Mutations in a minibinder against inositol monophosphatase

The target is inositol monophosphatase from Sphingomonas.

Target sequence: MSQLLHLVFGGRVKDPMGLDFVDPSNLDVVGIFPDYASAEKAWRGAAQRTVDDAEMKYVVVHLHRLMEPTL

Starting binder sequence: SKYDEKELMKVLNILEKVINEIEKEVKKKKKKVKIDFKLMKIVTSILKIMLKKGLISDKDIKTLIDILKDIIKELKEKLDEVKNN

Predicted starting complex, target first:
């Protein structure tokens, strides 16, 4: 059972250069995806829907590699 | 299944505890590690919320249990390394 799961979520960040969310209990959870391509498509859609809000930031997390540094 | 849901919640609670223990030991011993504790805590919280809301398919629940058990094993090995430096 080799599994590749990706979590896509976002929220308002205190600093556009980081991942310090203003309210970590109220994040926009986009979903869990079985491959990077579908996760990236979901990520791009969320970013486009919030393009006019510079404080919103979306990320893709590789759940199967959670110990590895994020980009 | 209800059994798989209970197992995943148990695994997520263990993960949360181990993450906190490593962070404490890393700070206590002033070690540099390449672990993003803040992100790991956020992901753990999100997964618990999604599970409680029934937003994770049975297939993904089983997959997550396997993935997270492997991560917990790696974290416990890292914790032992930090403690035994």
């Amino acid at each position: 059972m080799s599994q590749l799961l990706h979590l896509v979520f976002g929220g308002r960040v205190k600093d556009p250069m980081g991942l310090d969310f203003v309210d970590p209990s109220n994040l926009d959870v986009v979903g869990i995806f079985p491959d990077y391509a579908s996760a990236e498509k979901a990520w791009r859609g969320a970013a486009q829907r919030t393009v006019d809000d510079a404080e919103m930031k979306y990320v893709v997390v590789h759940l199967h590699r959670l110990m590895e540094p994020t980009l | 299944s209800k059994y798989d849901e209970k197992e995943l919640m148990k695994v997520l609670n263990i993960l949360e505890k181990v993450i906190n223990e490593i962070e404490k030991e890393v700070k206590k011993k002033k070690k540099k590690v390449k672990i993003d504790f803040k992100l790991m805590k956020i992901v753990t919280s999100i997964l618990k919320i999604m599970l409680k809301k029934g937003l994770i398919s049975d297939k993904d629940i089983k997959t997550l249990i396997d993935i997270l058990k492997d991560i917990i094993k790696e974290l416990k090995e890292k914790l032992d390394e930090v403690k035994n430096n």

Every structure and effect on binding described here is a computed prediction, plausible perhaps, but not measured.

1. The binder mutation L75→Y is predicted to impair binding relative to the starting design, which serves as the reference until a mutant improves on it. Leucine at this helix 3 position rests against target M67. Tyrosine gives up that contact and only grazes target L66, which also loses touch with binder V43. The larger, more polar ring probably fits this nonpolar patch less well.

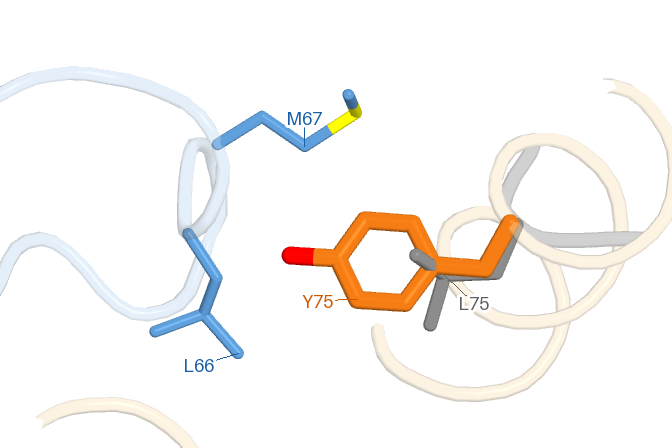
Binder L75→Y near target L66 and M67, with the old side chain in gray, the new one in orange and target residues in blue. Only one of the repeated predictions is pictured each time, with dashes for its possible hydrogen bonds; the description keeps to bonds found in a majority of the models.

2. The mutant combining M40→K, L47→M and L64→S is predicted to bind far worse. In helix 2, K40 stays against target L66 and hydrogen-bonds to its backbone but loses target M67, while binder M47 settles against target L63. In helix 3, S64 retains little of leucine's contact with target L5. Binder L39 also loses target F9, and binder I67 loses target Q3. Lost hydrophobic contact may outweigh the hydrogen bond, though no single mutation can be blamed.

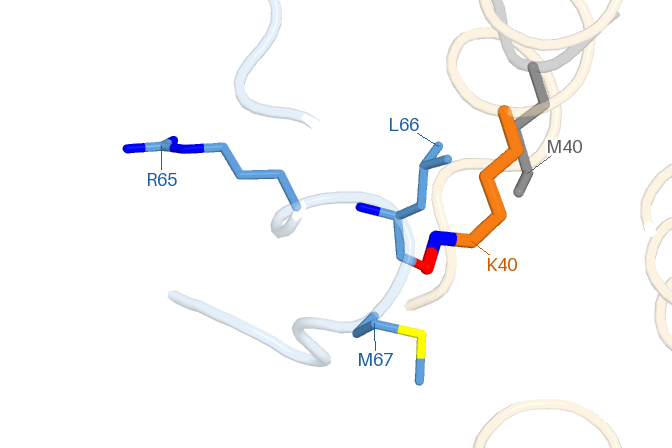
Binder M40→K beside target R65, L66 and M67.

3. With L64→F, the modelled interaction gets weaker. Phenylalanine keeps the contact with target L5 and reaches target I32 and L63 as well, but binder T63 and I67 both part from target Q3. A bulky residue here may gain its own contacts at the cost of holding its neighbours away.

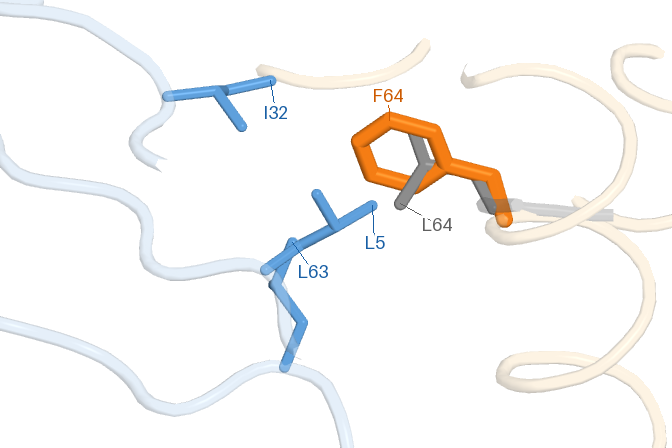
Binder L64→F among target L5, I32 and L63.

4. T63→I, in helix 3, leaves predicted binding about the same and is not kept. Both side chains are branched at the beta carbon and lie against target Q3 and L5, so neither the hydroxyl nor extra hydrocarbon seems to matter much.

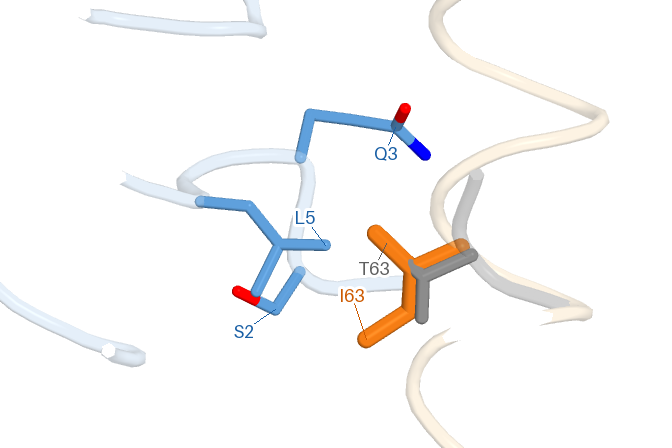
Binder T63→I with target S2, Q3 and L5.

5. L39→F, in helix 2, is predicted to improve binding. Leucine contacts target F9 and T70; phenylalanine keeps these and adds target L19, V59 and V61. The ring appears to fill a hydrophobic site on the target's strands and adjoining loops more completely, enough to offset the loss of contact between binder V43 and target L7. This mutant becomes the reference.

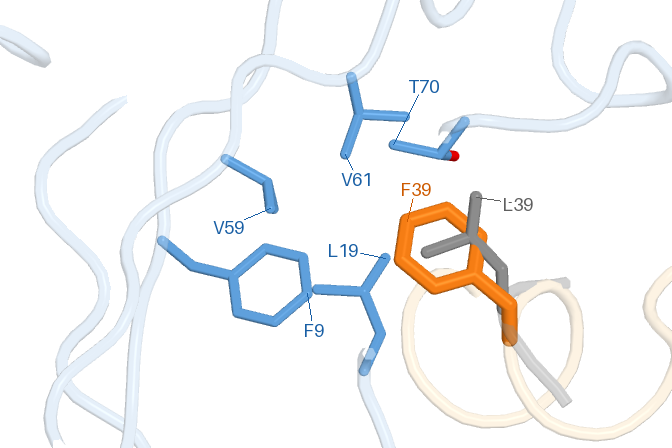
Binder L39→F among target F9, L19, V59, V61 and T70.

6. The E74→T mutant is predicted to bind worse than the new reference. Glutamate and threonine both meet target M67 from helix 3, so the contacts do not explain the difference. Threonine's lower tendency to form helices is one possible contribution.

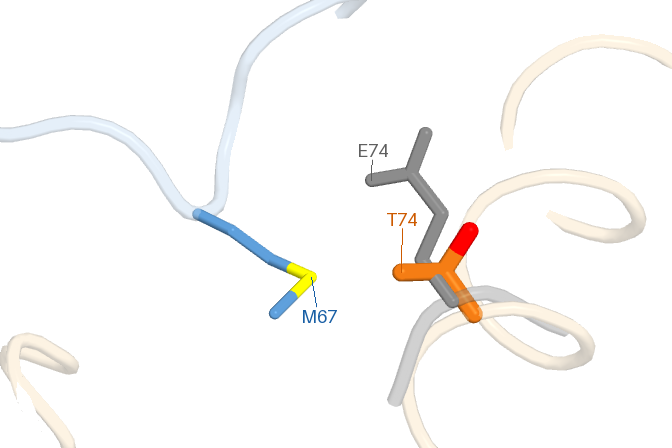
Binder E74→T next to target M67.

7. Together, V43→T, I46→V and T63→I weaken the modelled interaction. In helix 2, T43 loses target V61 and the shorter V46 no longer reaches target L27. Binder F39 loses target F9, and binder E74 loses target M67. New contacts from binder I63 to target Q3, and from binder M50 to target L7 and G31, apparently do not compensate. This mutant alone cannot assign the loss to any one mutation.

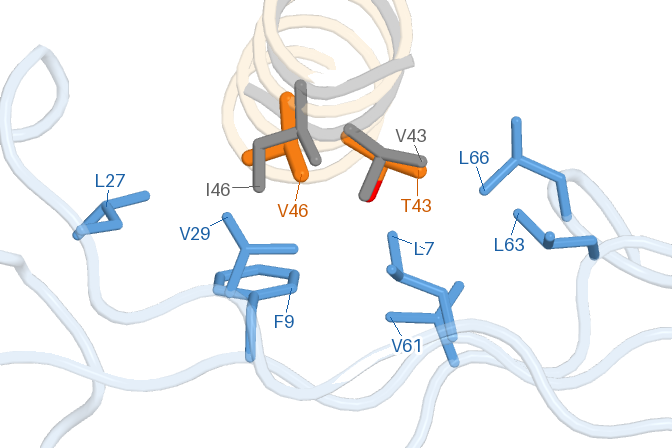
Binder I46→V and V43→T with target L7, F9, L27, V29, V61, L63 and L66.

8. V43→T on its own is predicted to impair binding. Valine lies against target V61 and L66, whereas threonine retains only L66. The two are similar in size, which suggests that a hydroxyl is unwelcome in this hydrocarbon environment. This mutation could account for the preceding result, leaving the effect of I46→V unresolved.

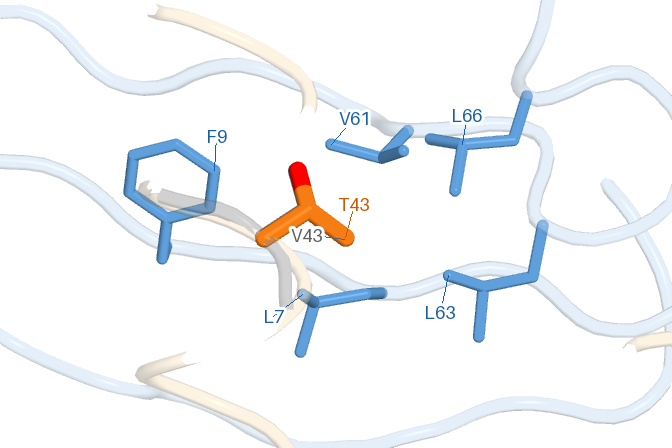
Binder V43→T among target L7, F9, V61, L63 and L66.

9. The mutant carrying I35→F, M50→L and I67→L is predicted to bind worse. F35, in a binder loop, makes fuller contact with target M67, and L50 preserves the contacts with target V29 and I32. In helix 3, L67 keeps target H64 but trades target Q3 and L5 for L63, while binder I71 loses target L66. The helix 3 losses are a plausible cause, although the mutations are not tested separately.

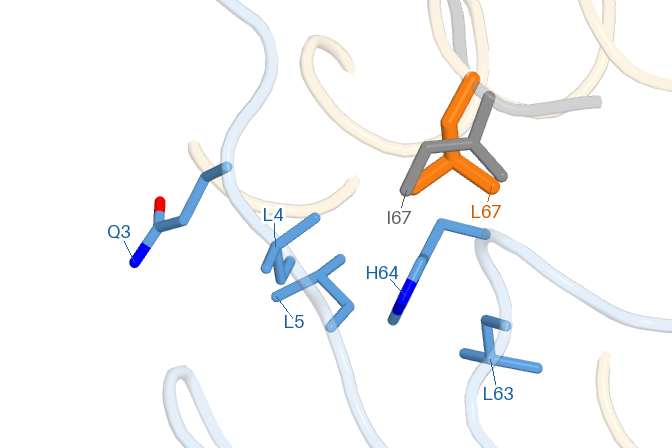
Binder I67→L with target Q3, L4, L5, L63 and H64.

10. I67→A makes the modelled interaction weaker. Isoleucine spans target Q3, L5 and H64, while alanine only brushes target L63 and H64. Binder L64 picks up target L63, but binder E74 loses target M67. A methyl group seems too short to bridge the target's N-terminal segment and the loop containing H64.

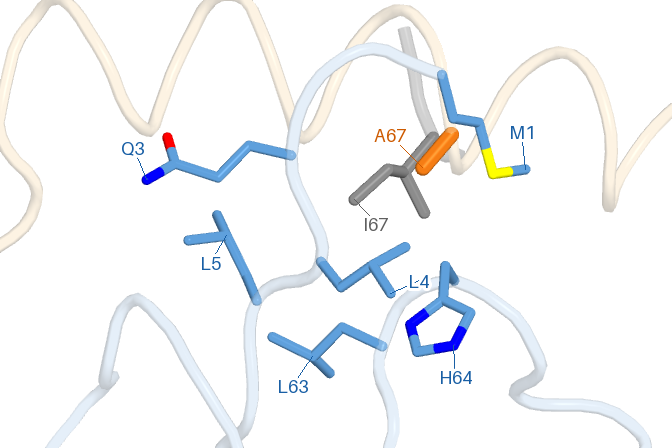
Binder I67→A near target Q3, L4, L5, L63 and H64.

11. Predicted binding is essentially unchanged by L47→I in helix 2, and the reference keeps leucine. Contact with target L63 becomes marginal with isoleucine, which suggests that this particular contact contributes little.

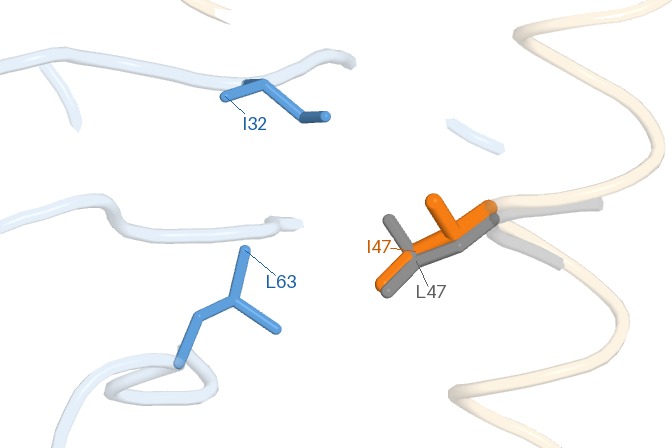
Binder L47→I beside target I32 and L63.

12. The I71→L mutant is predicted to bind about as well as the reference and is not carried forward. From helix 3, leucine maintains the contact with target L66 and adds target M67. Either aliphatic isomer appears adequate for this nonpolar loop surface.

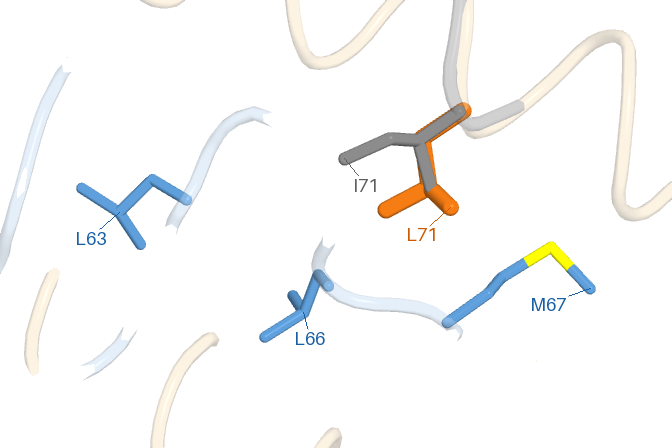
Binder I71→L with target L63, L66 and M67.

13. D66→V, also in helix 3, has no clear effect on the modelled interaction. Aspartate scarcely reaches target Q3, whereas valine sits against it. Closer contact with this polar residue seems to offer little by itself, and the reference retains aspartate.

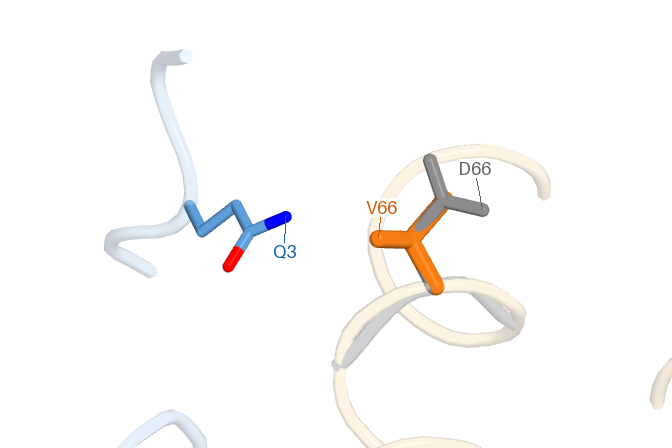
Binder D66→V next to target Q3.

14. E74→F is predicted to impair binding. The ring still meets target M67, but binder F39 loses target T70 and binder I67 loses target Q3. Since both threonine and phenylalanine fare worse while touching M67, glutamate's charge or flexibility may matter in a way that its contacts do not reveal.

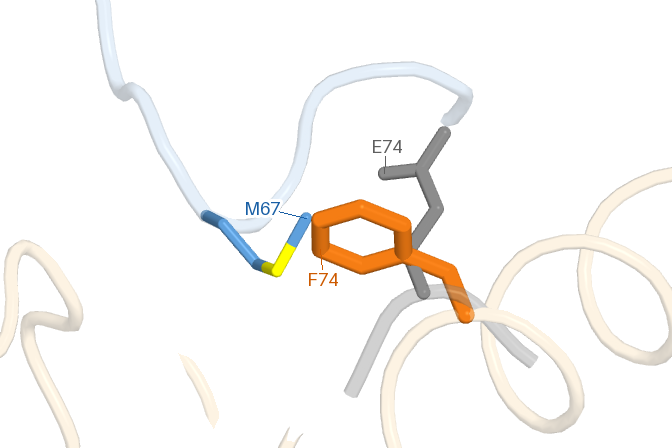
Binder E74→F beside target M67.

15. With L64→A, the modelled interaction gets stronger. Alanine makes only glancing contact with target L5, and binder M40 loses target M67, but binder D66 now rests against target Q3 and binder I67 adds target L4 and L63. A small side chain may let helix 3 settle closer, consistent with the opposite result for phenylalanine. Serine is also small, but it is polar and appears only alongside other mutations. This mutant, carrying F39 and A64, becomes the reference.

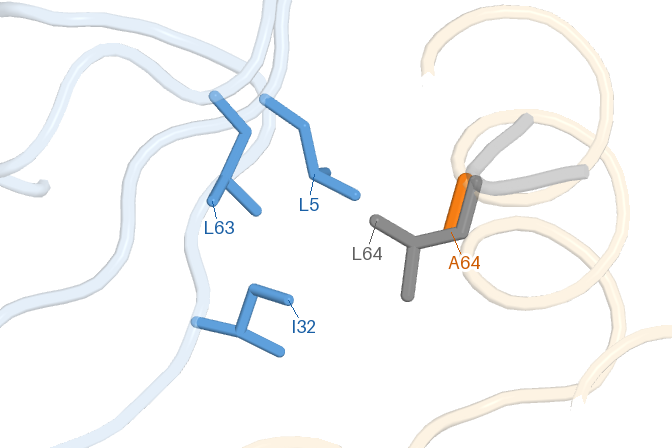
Binder L64→A among target L5, I32 and L63.

16. The combination of K31→A, I49→R and D66→V is predicted to bind better. Binder position 31, in a loop, has no persistent target contact before or after. R49 in helix 2 comes just within reach of target P24 and S25, where isoleucine had no lasting contact, and V66 meets target Q3 as aspartate did. These contacts do not explain the gain. D66→V alone was neutral in an earlier reference, and no single mutation can be credited. All three pass into the new reference.

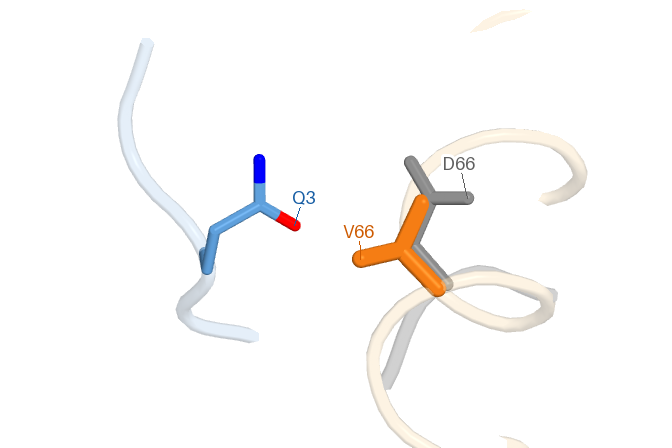
Binder D66→V with target Q3.

17. V43→Y makes the modelled interaction much weaker and is not kept. Tyrosine retains target V61 and L66 and adds target F9. Elsewhere, target M67 gains binder I35 but loses binder E74, and binder K38 is no longer close to the like-charged target K14. These changes hardly explain so large a penalty. Taken with the threonine result, it suggests that the site suits a compact, nonpolar side chain and accommodates a large ring with a hydroxyl poorly.

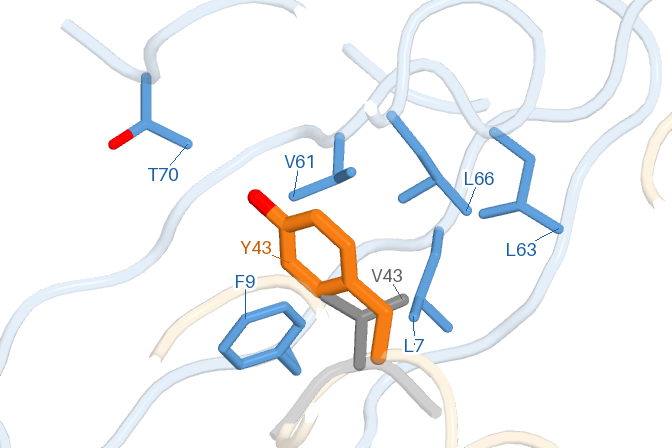
Binder V43→Y among target L7, F9, V61, L63, L66 and T70.

The best design is mutant 16, which carries K31→A, L39→F, I49→R, L64→A and D66→V. It is predicted to bind far better than the starting design, and its interface is modelled with confidence.

Final binder sequence: SKYDEKELMKVLNILEKVINEIEKEVKKKKAKVKIDFKFMKIVTSILKRMLKKGLISDKDIKTAIVILKDIIKELKEKLDEVKNN

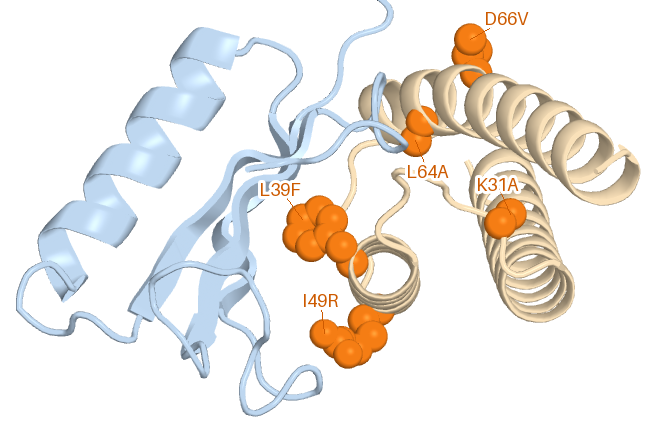
The final complex, with the target in pale blue, the binder in pale orange and side chains that differ from the start as orange spheres.

Against this target, the predictions favor a largely hydrophobic face formed by helices 2 and 3. On helix 2, they prefer phenylalanine at binder position 39, against target F9, L19, V61 and T70, and a compact, nonpolar valine at 43, against target V61 and L66. Binder I42, I46 and M50 extend the nonpolar cover over the target's strands, and binder K38 forms a salt bridge with target D20, although their individual contributions are untested.

On helix 3, the predictions favor a small alanine at 64 and an isoleucine at 67 that spans target Q3 to L5 and target L63 and H64. Binder E74 and L75 are best retained beside target M67, while binder positions 47, 63, 66 and 71 tolerate the aliphatic replacements tried. The changes to avoid are polarity or bulk at 43, aromatic rings at 64, 74 and 75, threonine at 74 and truncation at 67. Extra contacts from a larger side chain do not by themselves mean better predicted binding; what happens to neighbouring residues appears to matter as well.